Designing a minibinder against the Legionella vir region protein

A phenylalanine on one helix of the Legionella vir region protein offers a binder a flat, oily ring to cover. The starting design, a 68-residue minibinder, laid its second helix over that ring and its third helix along a more polar stretch nearby. All structures and outcomes here came from a predictive model and may not reflect real binding.

Target sequence: MNAKRINRLFLQFGAFYGQLWRNQLKEENFIKFMKQQWQEALCEIDDRTFELAIKECRTNREFPPTLPQFVDMCRDIKRRHNFIRRVEKERPRNLEVAAFNLAKIKQQLNMKL

Starting binder: GEAELLAEIERIYRENPRKRRQLEQSGRHMMYMADLAARKGTMSREEVIRIRLRNAREVVAEEEAAAQ

Predicted structure:
Amino acid sequence: MNAKRINRLFLQFGAFYGQLWRNQLKEENFIKFMKQQWQEALCEIDDRTFELAIKECRTNREFPPTLPQFVDMCRDIKRRHNFIRRVEKERPRNLEVAAFNLAKIKQQLNMKL
Amino acid sequence: GEAELLAEIERIYRENPRKRRQLEQSGRHMMYMADLAARKGTMSREEVIRIRLRNAREVVAEEEAAAQ
């Protein structure tokens, strides 16, 4: 489950970063240890956030992230997503609410003198 | 020991300034893992540093081959 997406991440990072990533994957025991640490650190991250973080690595990073850096990327993505949802809840949701607010402003201006 | 291995890695950095930033980035990653491995008793810190040195040498060797 989490092991499958970690295996996929390691393959993808090999494609994104080449020998800078793949050279770390020479010793089988070290590879197993790395994958276990990545799996444990990321087990509570949802698949959507995980995939968005990989996409950000693909497009925006010259070097592969360390495990703490990748975890921070996931946390930042969740914060951005939660911020956007909060902003959307605070905005008028449709044109009817926007029209009501505009009409209220016009009414206040007409009360001038 | 560990000090001698780290000194050799630093020598590779000084001799390969174009690759230094890339090697430092991967080295930071591996040293984080070395600390975790030593605490868990799965691999010694020195063993991971040896892997780091070998990987740095391979990166330099590949650059030299590509330049020819």

The ring belonged to target Phe33, surrounded by binder Met33, Leu36, Ala37, Lys40 and Thr42. Every replacement was made in the binder and judged against the parent, the best design up to that point.

The first trial made Q25F and L36F in helix 2. With both included, the binder was predicted to track the parent closely. Binder Gln25 had rested on target Phe63, and the new ring also reached Leu20 and Pro64. Binder Phe36, however, only grazed target Phe33 and Gln37, where leucine had packed. Gain and loss may have cancelled, and neither replacement was kept.

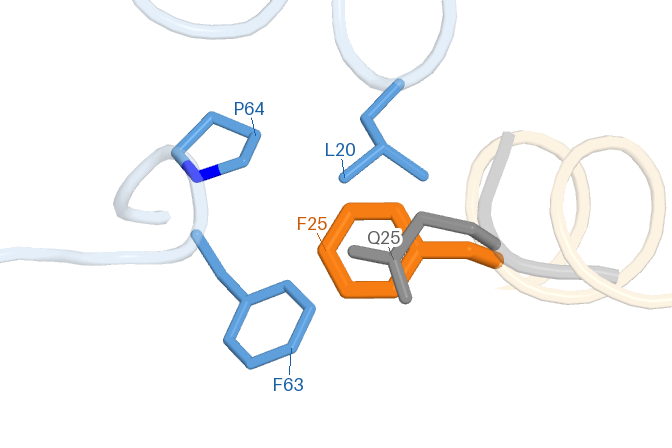
Q25F near target Leu20, Phe63 and Pro64, with the old binder overlaid on the new pose; in close-ups the old side chain is gray, the new one orange and target residues blue. Each close-up shows one of several predicted models, with close polar atoms joined by dashes; the discussion ignores those that don't recur across predictions.

Next came L36D alone, due to which the predicted interaction was undermined. Binder Leu36 had lain against target Phe33 and Gln37, but with aspartate the model could not place the binder reliably. A short, charged side chain is costly to strip of water and probably made a poor cover for the ring.

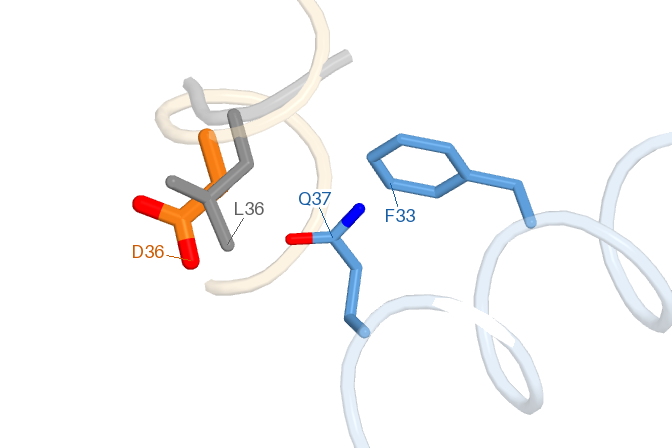
L36D beside target Phe33 and Gln37.

The helix 2 pair R21I and M30N compromised predicted affinity. Binder Arg21 had only brushed target Phe63, whereas Met30 had packed against target Gln24 and Phe30. The variant had no dependable pose. Trading methionine for a short amide beside an aromatic ring seemed the likelier cause, though the two were not separated.

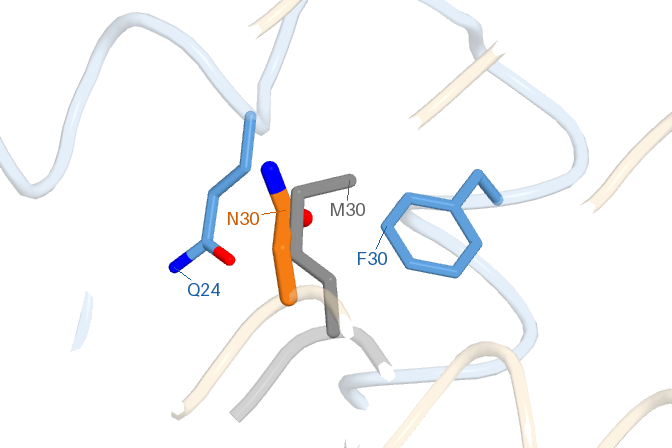
M30N beside target Gln24 and Phe30.

When S26H was applied to helix 2, predicted binding went up. Binder Ser26 had hardly reached target Leu20 and Gln24. Histidine packed against both and hydrogen-bonded to Gln24 and the backbone of Leu20. A larger side chain with polar atoms apparently suited this partly oily, partly polar gap. S26H passed into the parent.

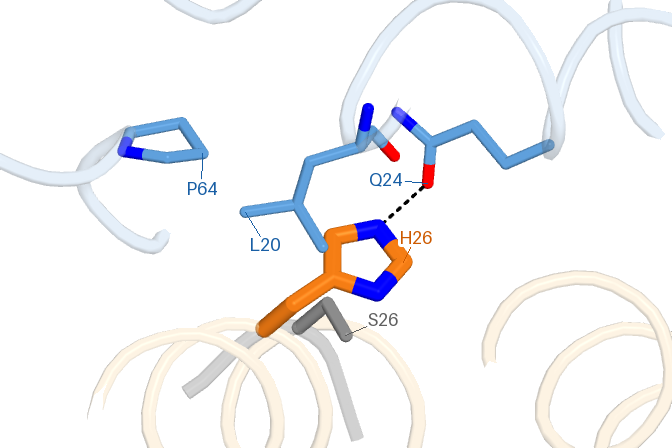
S26H among target Leu20, Gln24 and Pro64.

I'd call the next pair, Y32F in helix 2 and A56S in helix 3, a winner for predicted binding. Binder Phe32 lay on target Leu67 and Pro68 as tyrosine had, so the hydroxyl appeared dispensable, and position 56 made no lasting contact either way. Binder Gln25 gained hydrogen bonds to target Gln69 and the Pro64 backbone, while binder His26 lost its own. Neither replacement could be singled out, and both were carried forward.

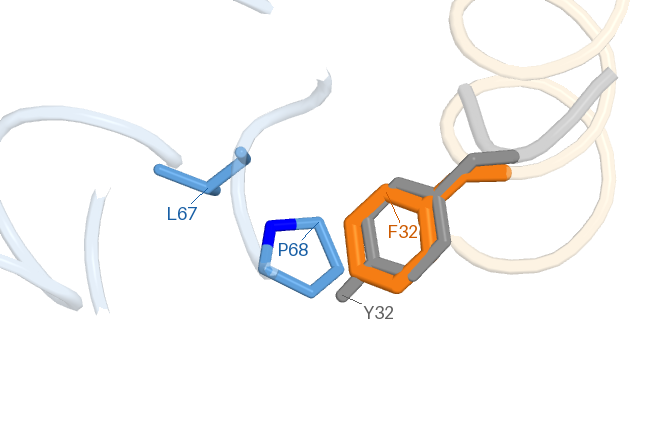
Y32F beside target Leu67 and Pro68.

As long as N55T was included in helix 3, the binder was expected to outbind the parent by a wide margin. Binder Asn55 had packed on target Asn23, and threonine touched Gln24 too. Binder His26 recovered its hydrogen bonds to target Gln24 and the Leu20 backbone, and binder Met30 packed against Gln24. Threonine may have helped both helices settle around this glutamine. The replacement was kept.

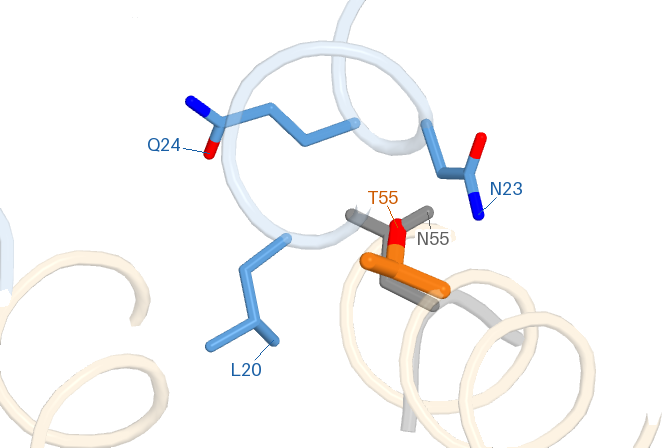
N55T among target Leu20, Asn23 and Gln24.

Due to E63A, late in helix 3, the modelled interaction was severely undermined. Neither glutamate nor alanine held a steady contact with the target, yet the binder shifted. Its Arg21 lost target Glu62 and Phe63, and its Gln22 left target Leu20. The position's own contacts did not explain this, and the parent was retained.

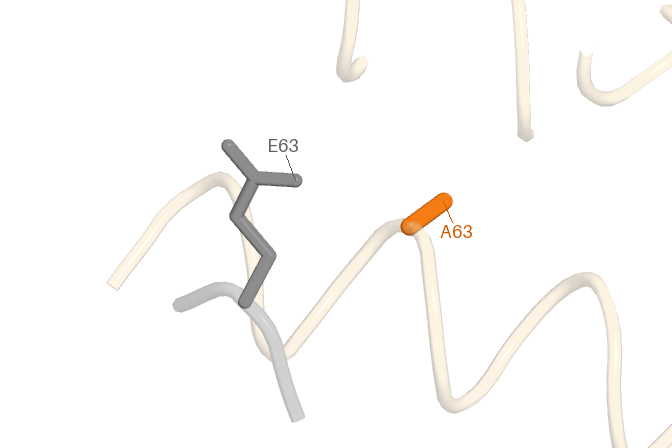
E63A, with the old binder overlaid on the new pose and no target residue near enough to draw.

Together, R52H and E62Q in helix 3 boosted predicted affinity. Binder position 52 stayed out of regular contact. Binder Gln62 still packed against target Gln19, though without the hydrogen bond glutamate had made. Elsewhere, binder Leu23, His29 and Lys40 gained packing on target Leu20, Trp21 and Phe33, respectively. The benefit may have been indirect and could not be assigned to either replacement. Both joined the parent.

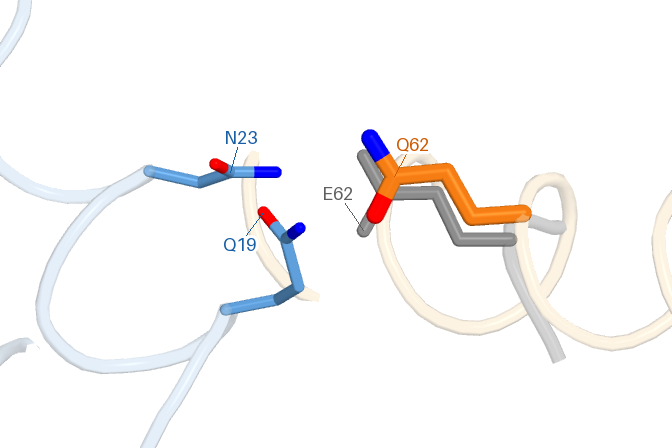
E62Q near target Gln19 and Asn23.

When Q22E was applied to helix 2, predicted binding stayed flat. Binder Glu22 lay against target Leu20 and Phe63 just as glutamine had. The two are nearly the same shape, which seemed to matter more here than charge. The parent kept Gln22.

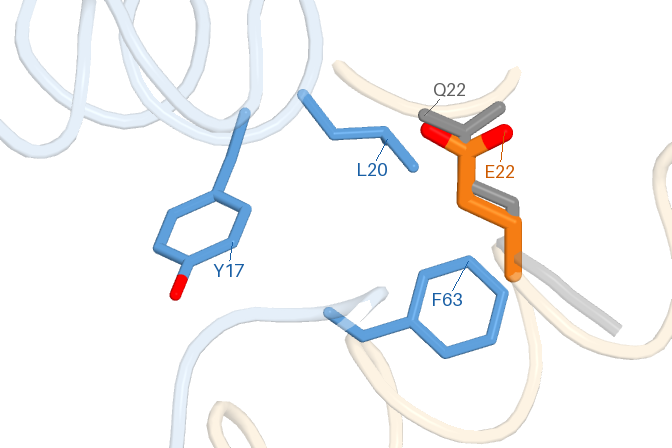
Q22E near target Tyr17, Leu20 and Phe63.

I'd call T55Y, in helix 3, neutral for predicted binding. Binder Thr55 by now touched target Leu20, Asn23 and Gln24, and tyrosine kept only Gln24. Binder Arg21 lost its contacts, but binder His29 gained target Thr66 and Pro68, and binder Gln25 bonded to Gln69. The interface seemed to absorb the large ring by trading contacts. Threonine stayed.

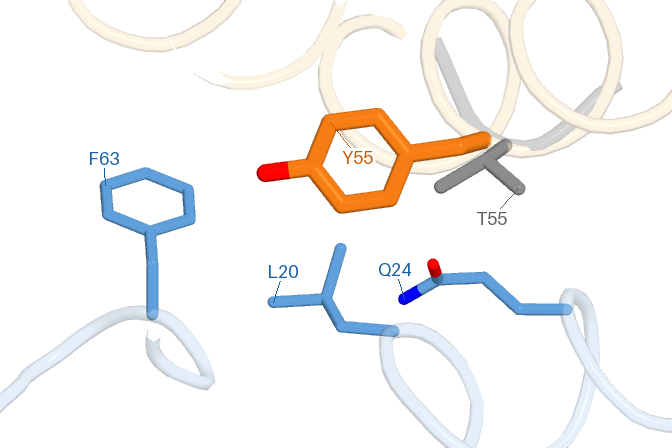
T55Y near target Leu20, Gln24 and Phe63, with the old binder overlaid on the new pose.

With E47N and T55I included in helix 3, the binder was expected to underperform the parent badly. Binder position 47 went from grazing target Asn29 to grazing Glu27. Binder Ile55 kept target Gln24 but exchanged Leu20 and Asn23 for Phe63, and the pose moved. Since tyrosine had been tolerated, bulk alone was an unlikely explanation, and E47N may have contributed. Both were dropped.

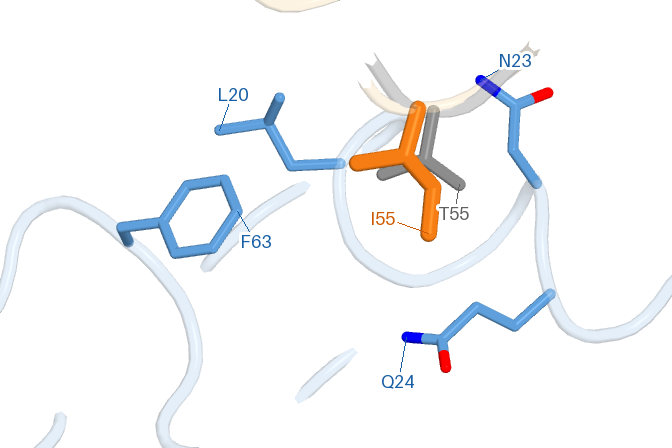
T55I near target Leu20, Asn23, Gln24 and Phe63, with the old binder overlaid on the new pose.

Due to R28Y in helix 2 and R54L in helix 3, the predicted interaction was weakened. Binder position 28 scarcely met target Thr66 in either form. Binder Arg54 had formed a salt bridge with target Glu27, hydrogen-bonded to the Asn23 backbone and packed on Lys26 despite their like charges. Leucine, shorter and without polar groups, did none of this, which plausibly explained the decline.

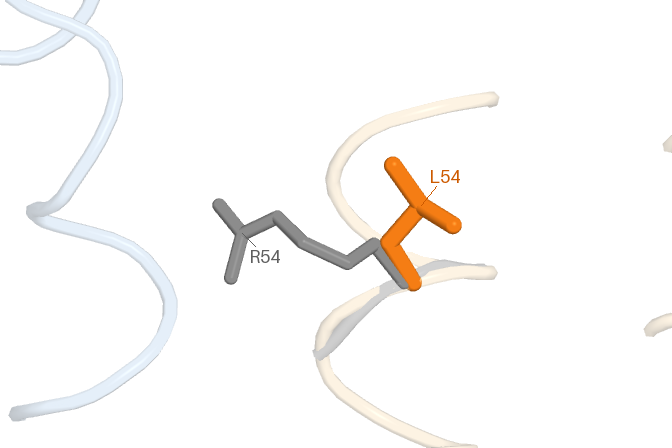
R54L, with the old binder overlaid on the new pose and no target residue near enough to draw.

The pair A37F, in helix 2, and M43T, in the following loop, sharply compromised predicted affinity. Binder Ala37 had sat against target Phe33, and binder Met43 against Asn29 and Phe30. No convincing pose emerged. A ring may have crowded the space that fitted a methyl group, threonine may have left Phe30 less covered, or both.

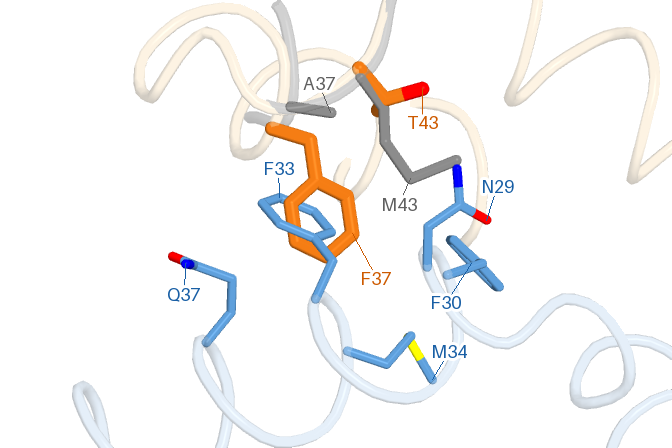
A37F and M43T overlaid on the parent's pose, near target Asn29, Phe30, Phe33, Met34 and Gln37.

When F32R in helix 2 and R54H in helix 3 were applied, predicted binding went down steeply. Binder Arg32 still packed on target Pro68, as phenylalanine had. Binder His54 lost arginine's links to target Asn23, Lys26 and Glu27. Like leucine, histidine probably lacked the necessary reach and dependable positive charge, although a charge at position 32 may also have hurt.

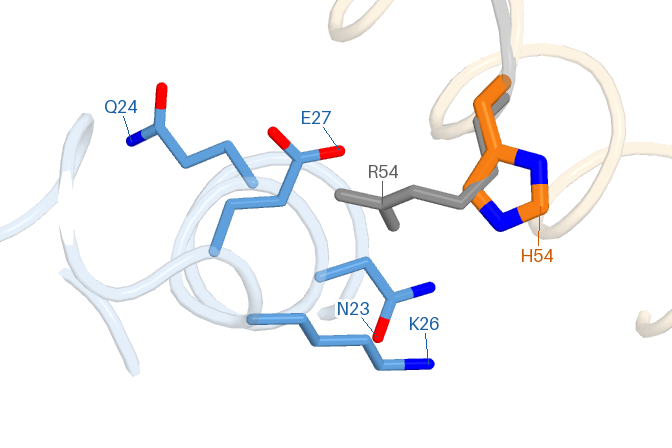
R54H near target Asn23, Gln24, Lys26 and Glu27.

I'd call L23H in helix 2 with E58F in helix 3 a heavy loser for predicted binding. Binder Leu23 had packed on target Leu20, and histidine made no stable contact. Binder Glu58 had hydrogen-bonded to target Asn23 and paired with Lys26, whereas phenylalanine merely leaned on Asn23. An oily contact and a charged one vanished together, so either could have mattered.

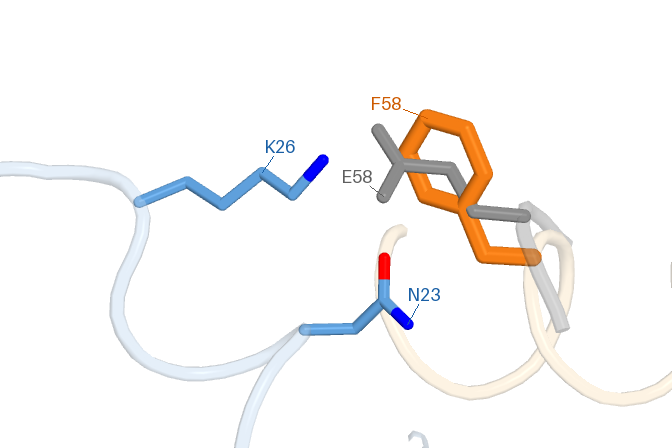
E58F beside target Asn23 and Lys26.

With Q62S included near the end of helix 3, the binder was expected to stay level with the parent. Binder Gln62 had packed against target Gln19, and serine hydrogen-bonded to it instead. This edge of the site appeared to accept either kind of contact, and glutamine was retained.

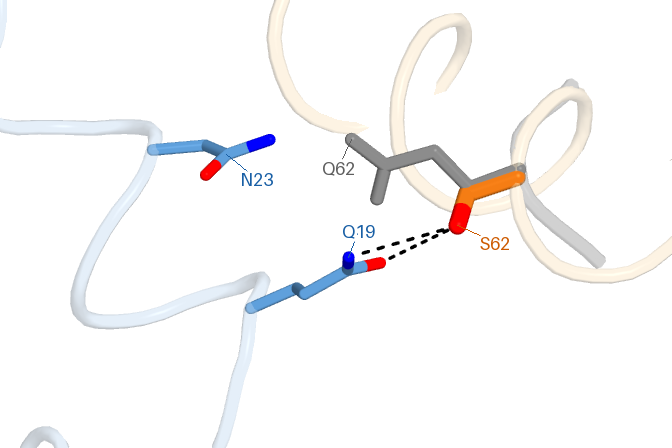
Q62S near target Gln19 and Asn23.

Under R21M, in helix 2, the modelled interaction was undisturbed. Binder Met21 preserved arginine's packing on target Phe63 but gave up the salt bridge with target Glu62. That bridge was evidently worth little, perhaps because water competes well for charges at an interface's rim. Arg21 remained in the parent.

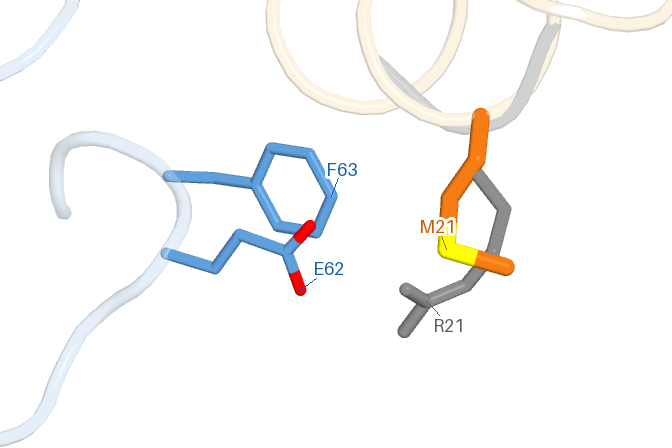
R21M beside target Glu62 and Phe63.

The helix 2 pair H29L and L36F greatly compromised predicted affinity. Binder His29 had packed on target Trp21 and Met34 and hydrogen-bonded to Gln24, while binder Leu36 had covered Phe33 and Gln37. The model found no trustworthy pose. L36F had been tolerated alongside Q25F in an earlier parent, so suspicion fell on leucine's inability to supply the histidine's hydrogen bond, though H29L was never tested alone.

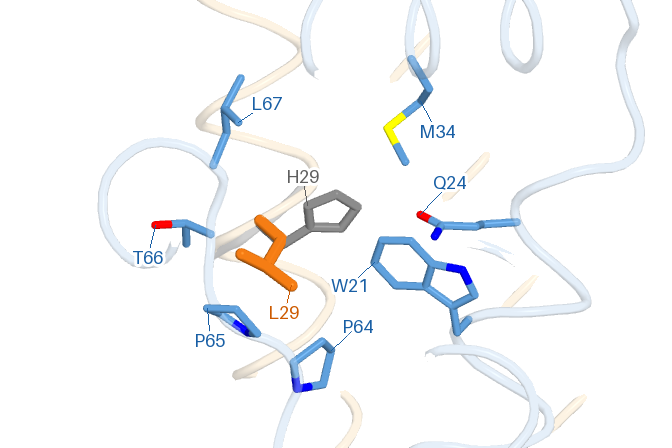
H29L overlaid on the parent's pose, near target Trp21, Gln24, Met34 and Pro64 through Leu67.

The best design overall carried S26H, Y32F, R52H, N55T, A56S and E62Q. It was predicted to bind far better than the start, and its interface was modelled with confidence.

Final binder: GEAELLAEIERIYRENPRKRRQLEQHGRHMMFMADLAARKGTMSREEVIRIHLRTSREVVAQEEAAAQ

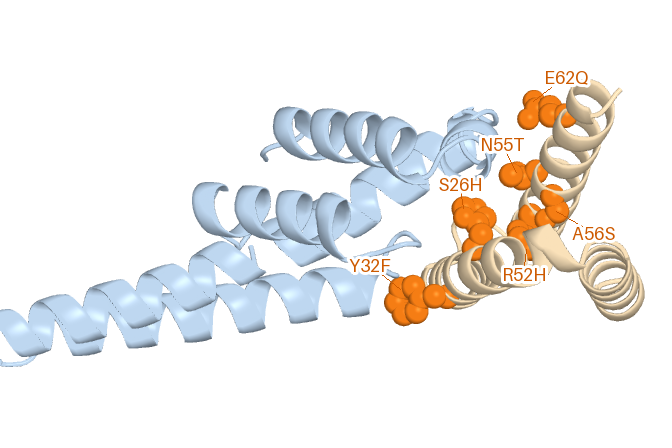
The final complex, with the target pale blue, the binder pale orange and side chains that differ from the start as orange spheres.

The predictions favored a nonpolar cover for target Phe30 and Phe33, supplied by binder Met30, Met33, Leu36, a small Ala37 and Met43, with binder Leu23 on target Leu20 and Phe32 on Pro68. Around target Gln24 they favored side chains able both to pack and to hydrogen-bond, namely binder His26 and His29, with threonine, or about equally tyrosine, at position 55. Target Glu27 and Lys26 were best met by long side chains of opposite charge, binder Arg54 and Glu58. Much of this evidence came from paired replacements, and the clearest individual gains were S26H and N55T.

Binder positions 21, 22 and 62 left room for variation. The predictions argued against aspartate at position 36 and alanine in place of binder Glu63, and, less certainly, against bulk at 37, short polar residues at 30 and 43, or removing the hydrogen-bonding and charged groups at 29, 54 and 58.